Mutating a helical minibinder against a helix-turn-helix regulator

The target is a helix-turn-helix transcriptional regulator from Cellvibrionaceae, possibly a single domain of the full protein. The binder engages neighbouring helices and the short loop between them, a surface rich in charged side chains.

Target sequence: MNKFDSELDCSKGTNTMAEKKYLASLSEEARNSLEILGENIAIARKARGWSQKEAAERFQMSKTTLVAVEKGDPKSSIGSYLAALDIMNLLDGLDSIAASHRDPITRAAKISPRR

Starting binder, 84 residues: DTERIYRIAFGSFEEVREKYRGNRRARDLIDDAYDDLDDRVDDLIDNADEDEDELFDRAIALIDAYRATLEARLDADDDAAAAA

Folding the sequences together gives this model.
């Protein structure tokens, strides 16, 4: 009957969903990519036989934070995503993201003849 | 051990998830049901006093019950299952 209402009564008043400016401008593609990462983290956790409670302890985060990470919540810190990946040994390839050799603009700028 | 119980839960629900590949609505329902099952298995293990074999059997029965309830709900939403 009322077992759910009293635990969620913290989202009222002027603190109504104040959001970071970049959240409003995230493209659907960016949001989808983060959702995929969260889904992959959840699948990897499940494959290891960990409940959300057990995994949250291993990742040194709250269960609430882990639930948000697994849903791909862009309000979760990048550090939370990295903590999960690190403990599960799933960081391979992360250092290639935005790497200079993969971005033609960065490569071109490095070849610039300026001395 | 408890990791085996959760891996069995994962495998069981992955079978259902595979049947509904490409059906986003069904996938969301399956994932939400799994999160609830995750909590219920935690509660079962935390409150258990029985030996390991008896706990295992109760956990498997719980997993099977959740899967059956989920599949009945998905069958009622046949439109979601027809997205192939």
């Amino acid at each position: 009957m009322n077992k759910f209402d009293s635990e969620l009564d913290c989202s009222k008043g002027t603190n109504t969903m104040a959001e970071k400016k970049y959240l409003a401008s995230l493209s659907e593609e960016a949001r989808n990519s983060l959702e995929i990462l969260g889904e992959n983290i959840a699948i990897a956790r499940k494959a290891r036989g960990w409940s959300q409670k057990e995994a949250a302890e291993r990742f040194q985060m709250s269960k609430t934070t882990l639930v948000a990470v697994e849903k791909g919540d862009p309000k979760s810190s990048i550090g939370s995503y990295l903590a999960a990946l690190d403990i599960m040994n799933l960081l391979d390839g992360l250092d290639s993201i935005a790497a200079s050799h993969r971005d033609p603009i960065t490569r071109a700028a490095k070849i610039s003849p300026r001395r | 051990d408890t990791e085996r119980i959760y891996r069995i839960a994962f495998g069981s629900f992955e079978e259902v998830r595979e049947k509904y590949r490409g059906n986003r609505r069904a996938r969301d329902l399956i994932d939400d049901a799994y999160d609830d099952l995750d909590d219920r298995v935690d509660d079962l293990i935390d409150n258990a006093d029985e030996d390991e074999d008896e706990l295992f059997d109760r956990a498997i029965a719980l997993i099977d019950a959740y899967r059956a309830t989920l599949e009945a709900r998905l069958d009622a939403d046949d439109d979601a299952a027809a997205a192939a």

The binder uses its first two helices. From helix 1, Glu3, Tyr6 and Phe10 lie along the target from Ile43 to Ser51. From helix 2, Tyr34 rests against target Lys46, while Asp38, Asp39 and Asp46 pair with target Arg45, Lys63 and Lys53, respectively.

All structures and outcomes here come from computation, and none has been measured experimentally. Each round mutates the best design so far, called the reference, and is ranked against it.

Round 1 makes R7K/A68D, and the design ranks better. On helix 1, Arg7 only grazes the target from Lys46 to Gly49, whereas Lys7 settles against Arg48 and Gly49. Position 68, on helix 3, makes no lasting contact with either side chain. The slimmer lysine may fit more easily beside the loop, but its effect cannot be separated from that of Asp68. Both mutations enter the reference.

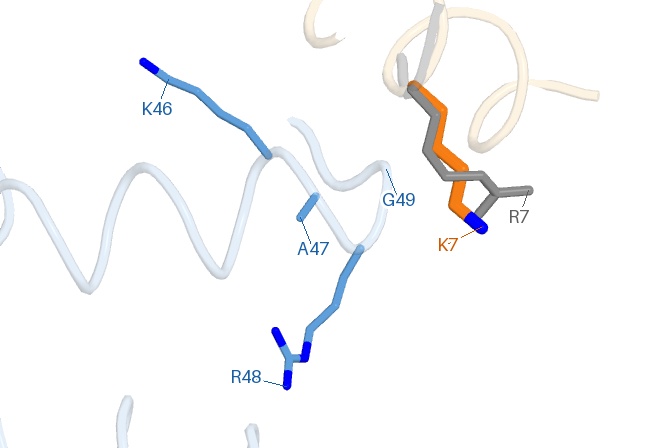
R7K beside target Lys46, Ala47, Arg48 and Gly49, with the old side chain in gray, the new one in orange and target residues in blue. These views use one predicted model apiece and draw its polar contacts as dashes; some don't hold up in repeat predictions, and the text doesn't count them.

Round 2, F10L/D39E, ranks far worse. In the reference, Phe10 covers target Ile43, Lys46 and Ala47, and binder Asp39 forms a salt bridge with target Lys63. The variant cannot be placed reliably on the target. Leucine offers less surface than the ring, and glutamate carries the charge farther out, so either could be responsible.

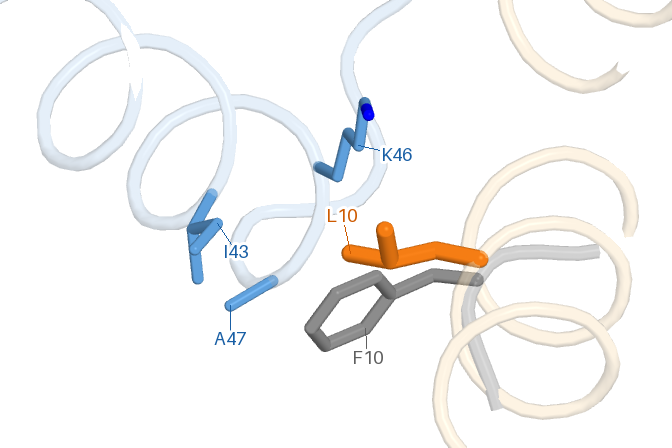
F10L overlaid on the earlier design's pose, near target Ile43, Lys46 and Ala47.

With Y6F in round 3, the design ranks better. Phe6 lies against target Gly49 and Ser51, just as Tyr6 does, so the contacts do not explain the gain. Possibly the tyrosine hydroxyl is partly shielded from water without a good partner. Phe6 is carried forward.

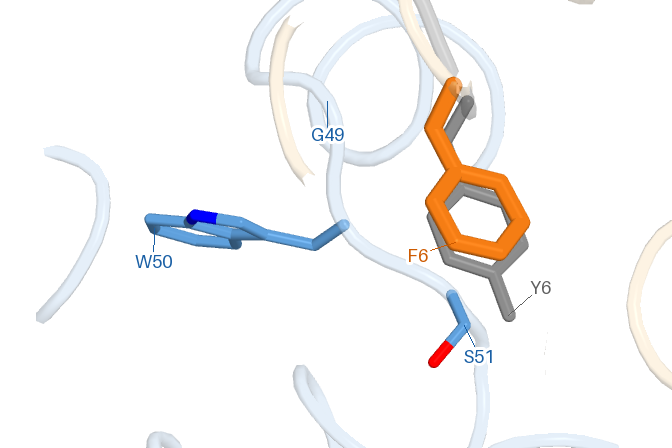
Y6F beside target Gly49, Trp50 and Ser51.

Y34H, in round 4, ranks far worse. Tyr34 on helix 2 leans on target Lys46, and with histidine there the model finds no convincing arrangement of the complex. A broad aromatic ring suits the long hydrocarbon stem of lysine, which the smaller, more polar imidazole probably covers less well.

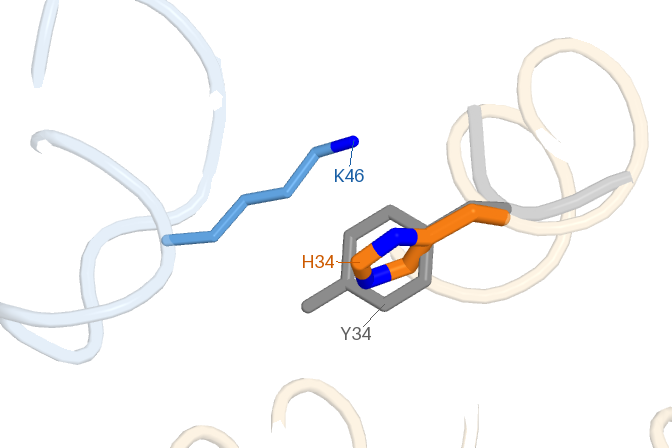
Y34H overlaid on the earlier design's pose, next to target Lys46.

Round 5 introduces D42Q, which ranks better. Asp42 on helix 2 hydrogen-bonds to target Ser51, although in the current reference it lacks the contact with Lys53 seen at the start. Gln42 keeps the hydrogen bond and also lies against Lys53. Its extra length plausibly lets it serve both partners, and it joins the reference.

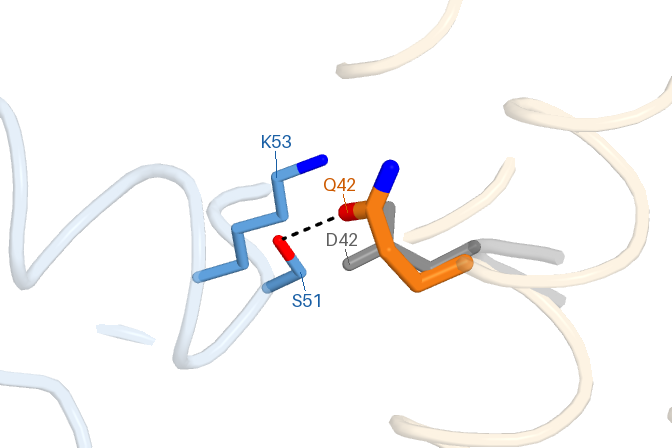
D42Q with target Ser51 and Lys53.

In round 6, G11A ranks about the same. Neither residue at this helix 1 position has a persistent contact with the target. Alanine generally stabilizes a helix relative to glycine, but no benefit shows here, and Gly11 stays.

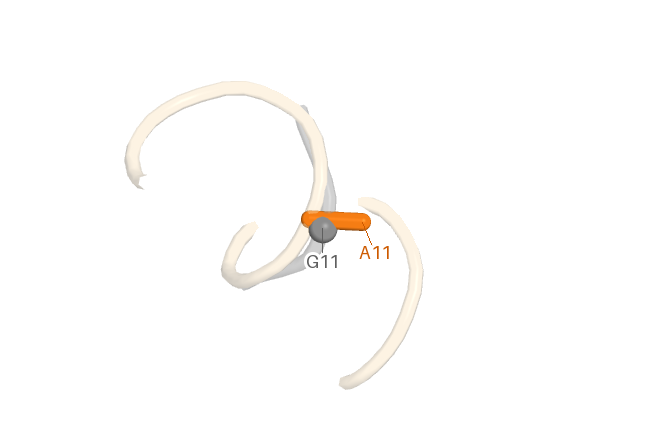
G11A, with no target residue close enough to draw.

F10W in round 7 leaves the ranking essentially unchanged. Trp10 retains the contacts of Phe10 with target Ile43 and Lys46 but gives up Ala47. The patch appears to accept a larger aromatic ring without rewarding it, and the reference keeps Phe10.

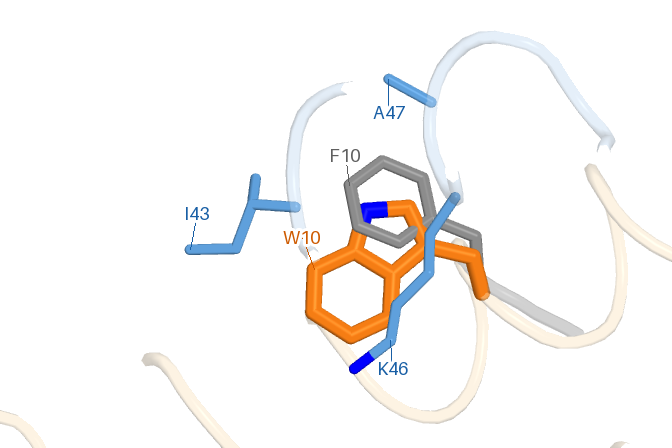
F10W near target Ile43, Lys46 and Ala47, with the old binder overlaid on the new pose.

Round 8 tries F10G, and the design ranks worse. Without a side chain, position 10 leaves target Ile43 and Ala47 and only brushes Lys46. Other contacts shift: binder Phe6 meets Trp50, Glu14 forms a salt bridge with Lys46, and Arg17 rests against Glu39, while Glu3 loses its salt bridge to target Arg58. The new contacts may offset part of the lost nonpolar cover.

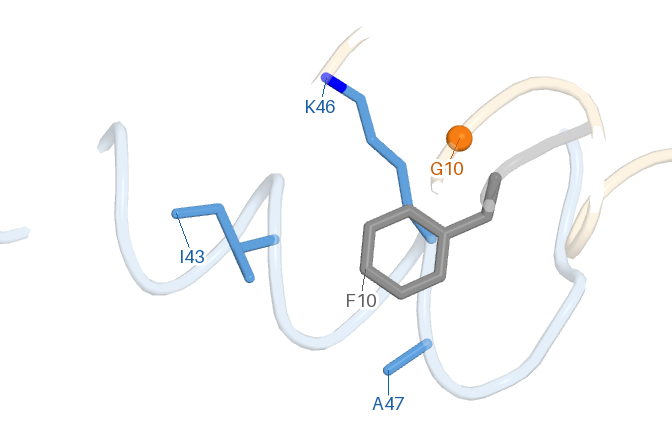
F10G near target Ile43, Lys46 and Ala47.

The pair D49N/D75E, in round 9, ranks level with the reference. Binder position 49 is in a loop and position 75 is on helix 3, and neither engages the target before or after. Conservative changes outside the interface are often neutral, and these are not kept.

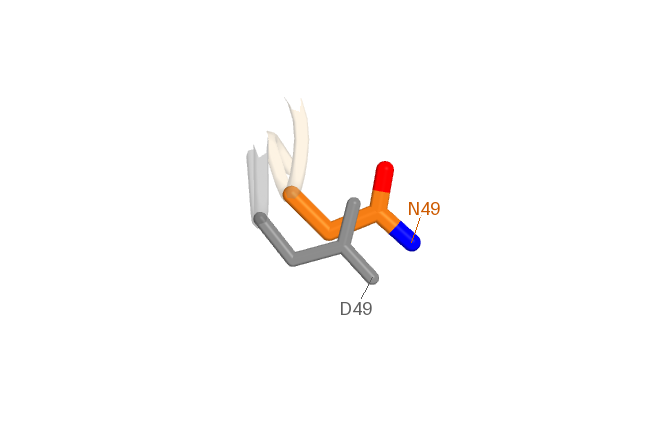
D49N in a binder loop, with no target residue close enough to draw.

In round 10, F10H ranks far worse. His10 still lies against target Lys46 but loses Ile43 and Ala47. Since phenylalanine and tryptophan both serve here, the position seems to need a large nonpolar face and not merely a ring. Histidine may fare even worse than glycine because it brings polar nitrogens up to a hydrophobic patch.

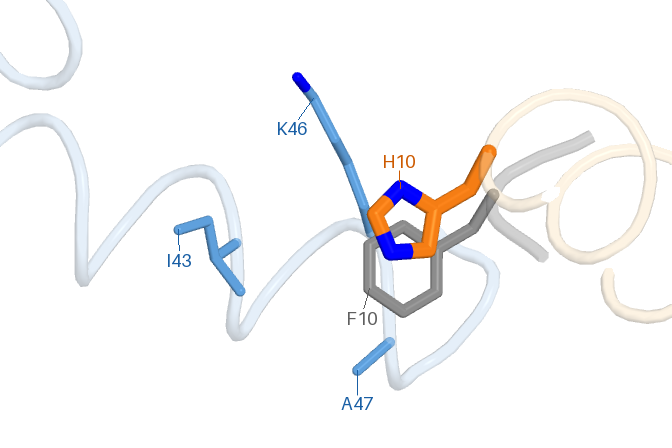
F10H near target Ile43, Lys46 and Ala47.

Round 11 makes D38V, which ranks far worse. Asp38 on helix 2 forms a salt bridge with target Arg45, nestles against Ser51 and Gln52, and hydrogen-bonds to the Gln52 backbone. With valine, no dependable complex is predicted. Valine can neither pair with the arginine nor accept the hydrogen bond, which probably accounts for the loss.

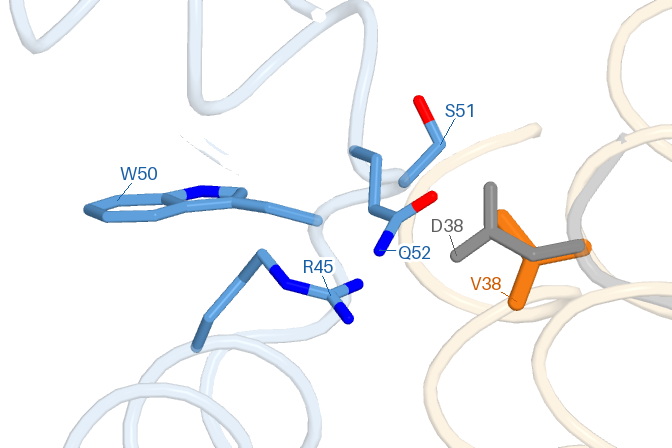
D38V overlaid on the earlier design's pose, among target Arg45, Trp50, Ser51 and Gln52.

Round 12 repeats F10L/D39E, now in a reference containing Phe6 and Gln42, and again it ranks far worse. The mutations replace the ring over target Ile43, Lys46 and Ala47 and the aspartate paired with Lys63, and the binder's placement is once more uncertain. The intervening gains do not rescue the pair.

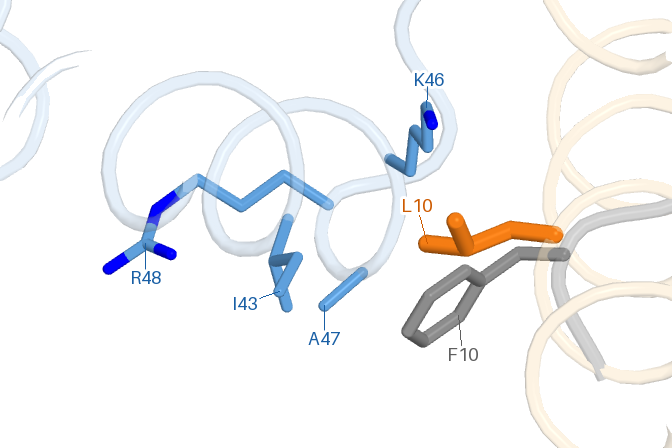
F10L overlaid on the earlier design's pose, near target Ile43, Lys46, Ala47 and Arg48.

With Y34V in round 13, the design ranks far worse. The ring that lies along target Lys46 is gone, and no reliable binding geometry emerges. Valine is nonpolar but short and poorly suited to helices. Taken with histidine, it suggests that neither a small ring nor hydrophobicity alone can replace tyrosine.

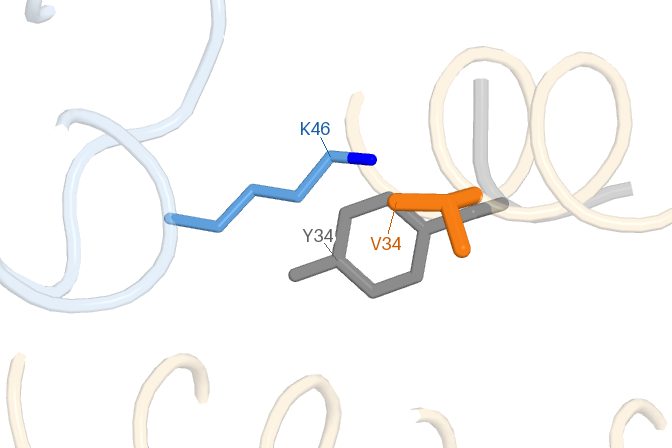
Y34V overlaid on the earlier design's pose, next to target Lys46.

K7H/Q42M, in round 14, ranks far worse. His7 keeps the contacts of Lys7 with target Arg48 and Gly49 and adds hydrogen bonds to the backbone of Ala47 and Gly49. Met42 still touches Ser51 but loses the hydrogen bond to it and the contact with Lys53. Binder Glu3 also loses its salt bridge to Arg58. The losses may outweigh the new bonds, but neither mutation can be singled out.

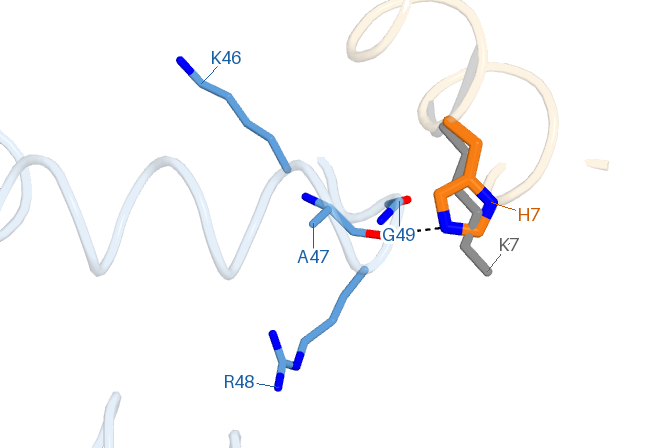
K7H beside target Lys46, Ala47, Arg48 and Gly49.

Round 15 combines E3D/R17Q and ranks worse. Glu3 lies against target Gly49 and Trp50 and pairs with Arg58, whereas the shorter Asp3 only skims Arg48, Gly49 and Trp50. Farther along helix 1, neutral Gln17 loses the salt bridge that Arg17 makes with target Glu39. Reach at one position and charge at the other may both contribute.

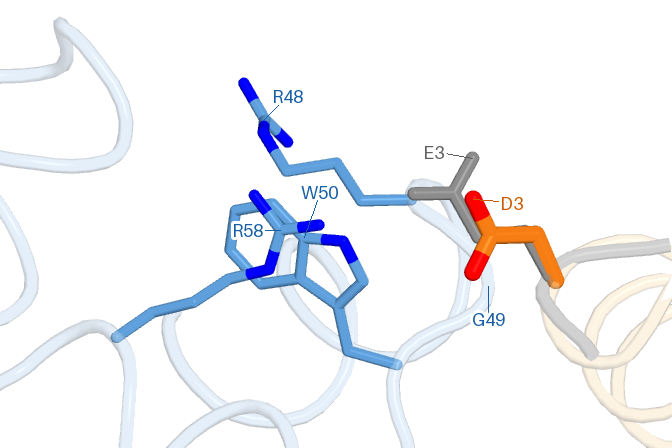
E3D near target Arg48, Gly49, Trp50 and Arg58.

In round 16, F10V/Y34D ranks far worse. Phe10 and Tyr34 both touch target Lys46, with Phe10 also covering Ile43 and Ala47, and without them the model cannot settle on a complex. Aspartate could in principle pair with the lysine, but that evidently does not make up for removing both rings.

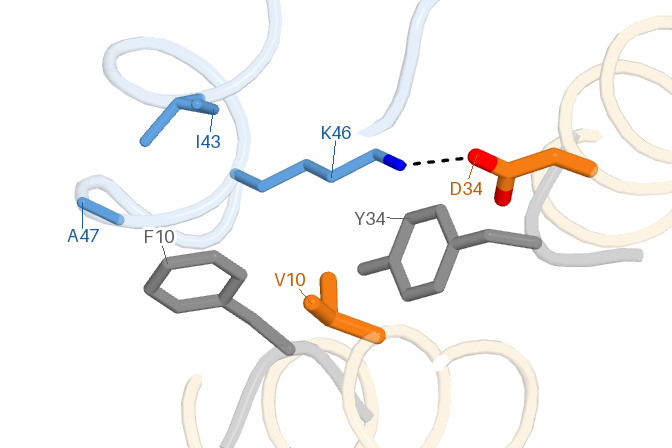
F10V/Y34D with target Ile43, Lys46 and Ala47.

R17V, in round 17, ranks far worse. The salt bridge to target Glu39 disappears, and Val17 finds no lasting contact in its place. That bridge is also absent in the milder result of round 15, so lost charge is probably only part of the cause. The branched valine may also disturb helix 1.

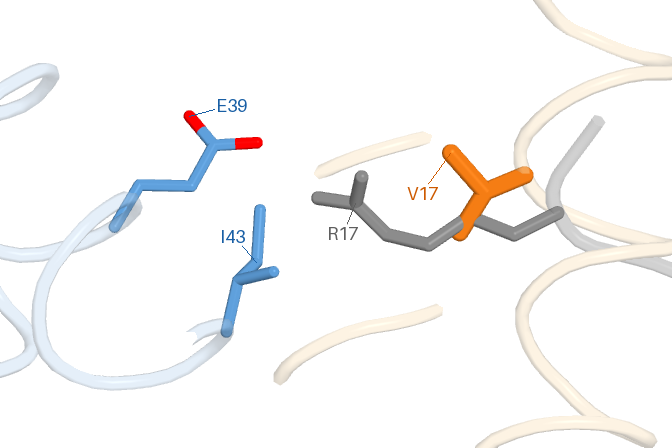
R17V near target Glu39 and Ile43.

The best design is the reference set in round 5, carrying Y6F/R7K/D42Q/A68D. It ranks far better than the start, and its interface is predicted with confidence. The model also shows a salt bridge from binder Arg24 to target Glu35 that the starting complex lacks.

Final binder: DTERIFKIAFGSFEEVREKYRGNRRARDLIDDAYDDLDDRVQDLIDNADEDEDELFDRAIALIDAYRDTLEARLDADDDAAAAA

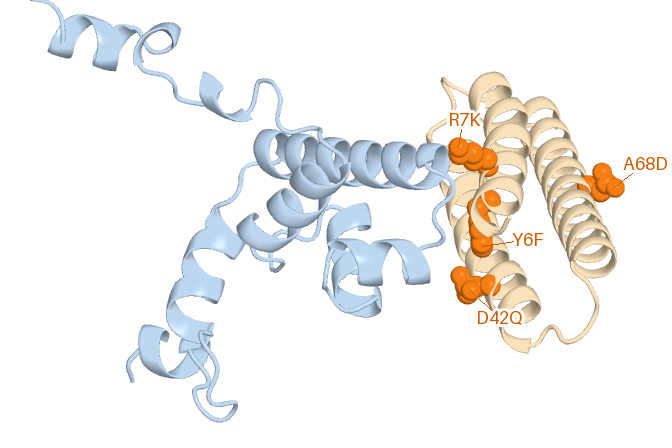
The whole final complex, with the target in pale blue, the binder in pale orange and the side chains that differ from the start as orange spheres.

For this target, the predictions favor an aromatic core surrounded by matched polar groups. Binder position 10 needs a large nonpolar ring, phenylalanine or tryptophan, over target Ile43 and Lys46, and position 34 favors tyrosine along the same lysine. At the target's loop, the preferred residues are phenylalanine at 6, glutamine at 42 to reach Ser51 and Lys53, and aspartate at 38 to hold Arg45 and the Gln52 backbone. Arginine at 17 complements target Glu39. Lys7, Glu3 and Asp39 also belong to the best design, though they are tested only in pairs of mutations.

The predictions disfavor histidine or a small side chain in place of Phe10 or Tyr34, and valine in place of Arg17 or Asp38. Conservative changes at positions that face no target residue, such as 11, 49 and 75, bring little expected benefit.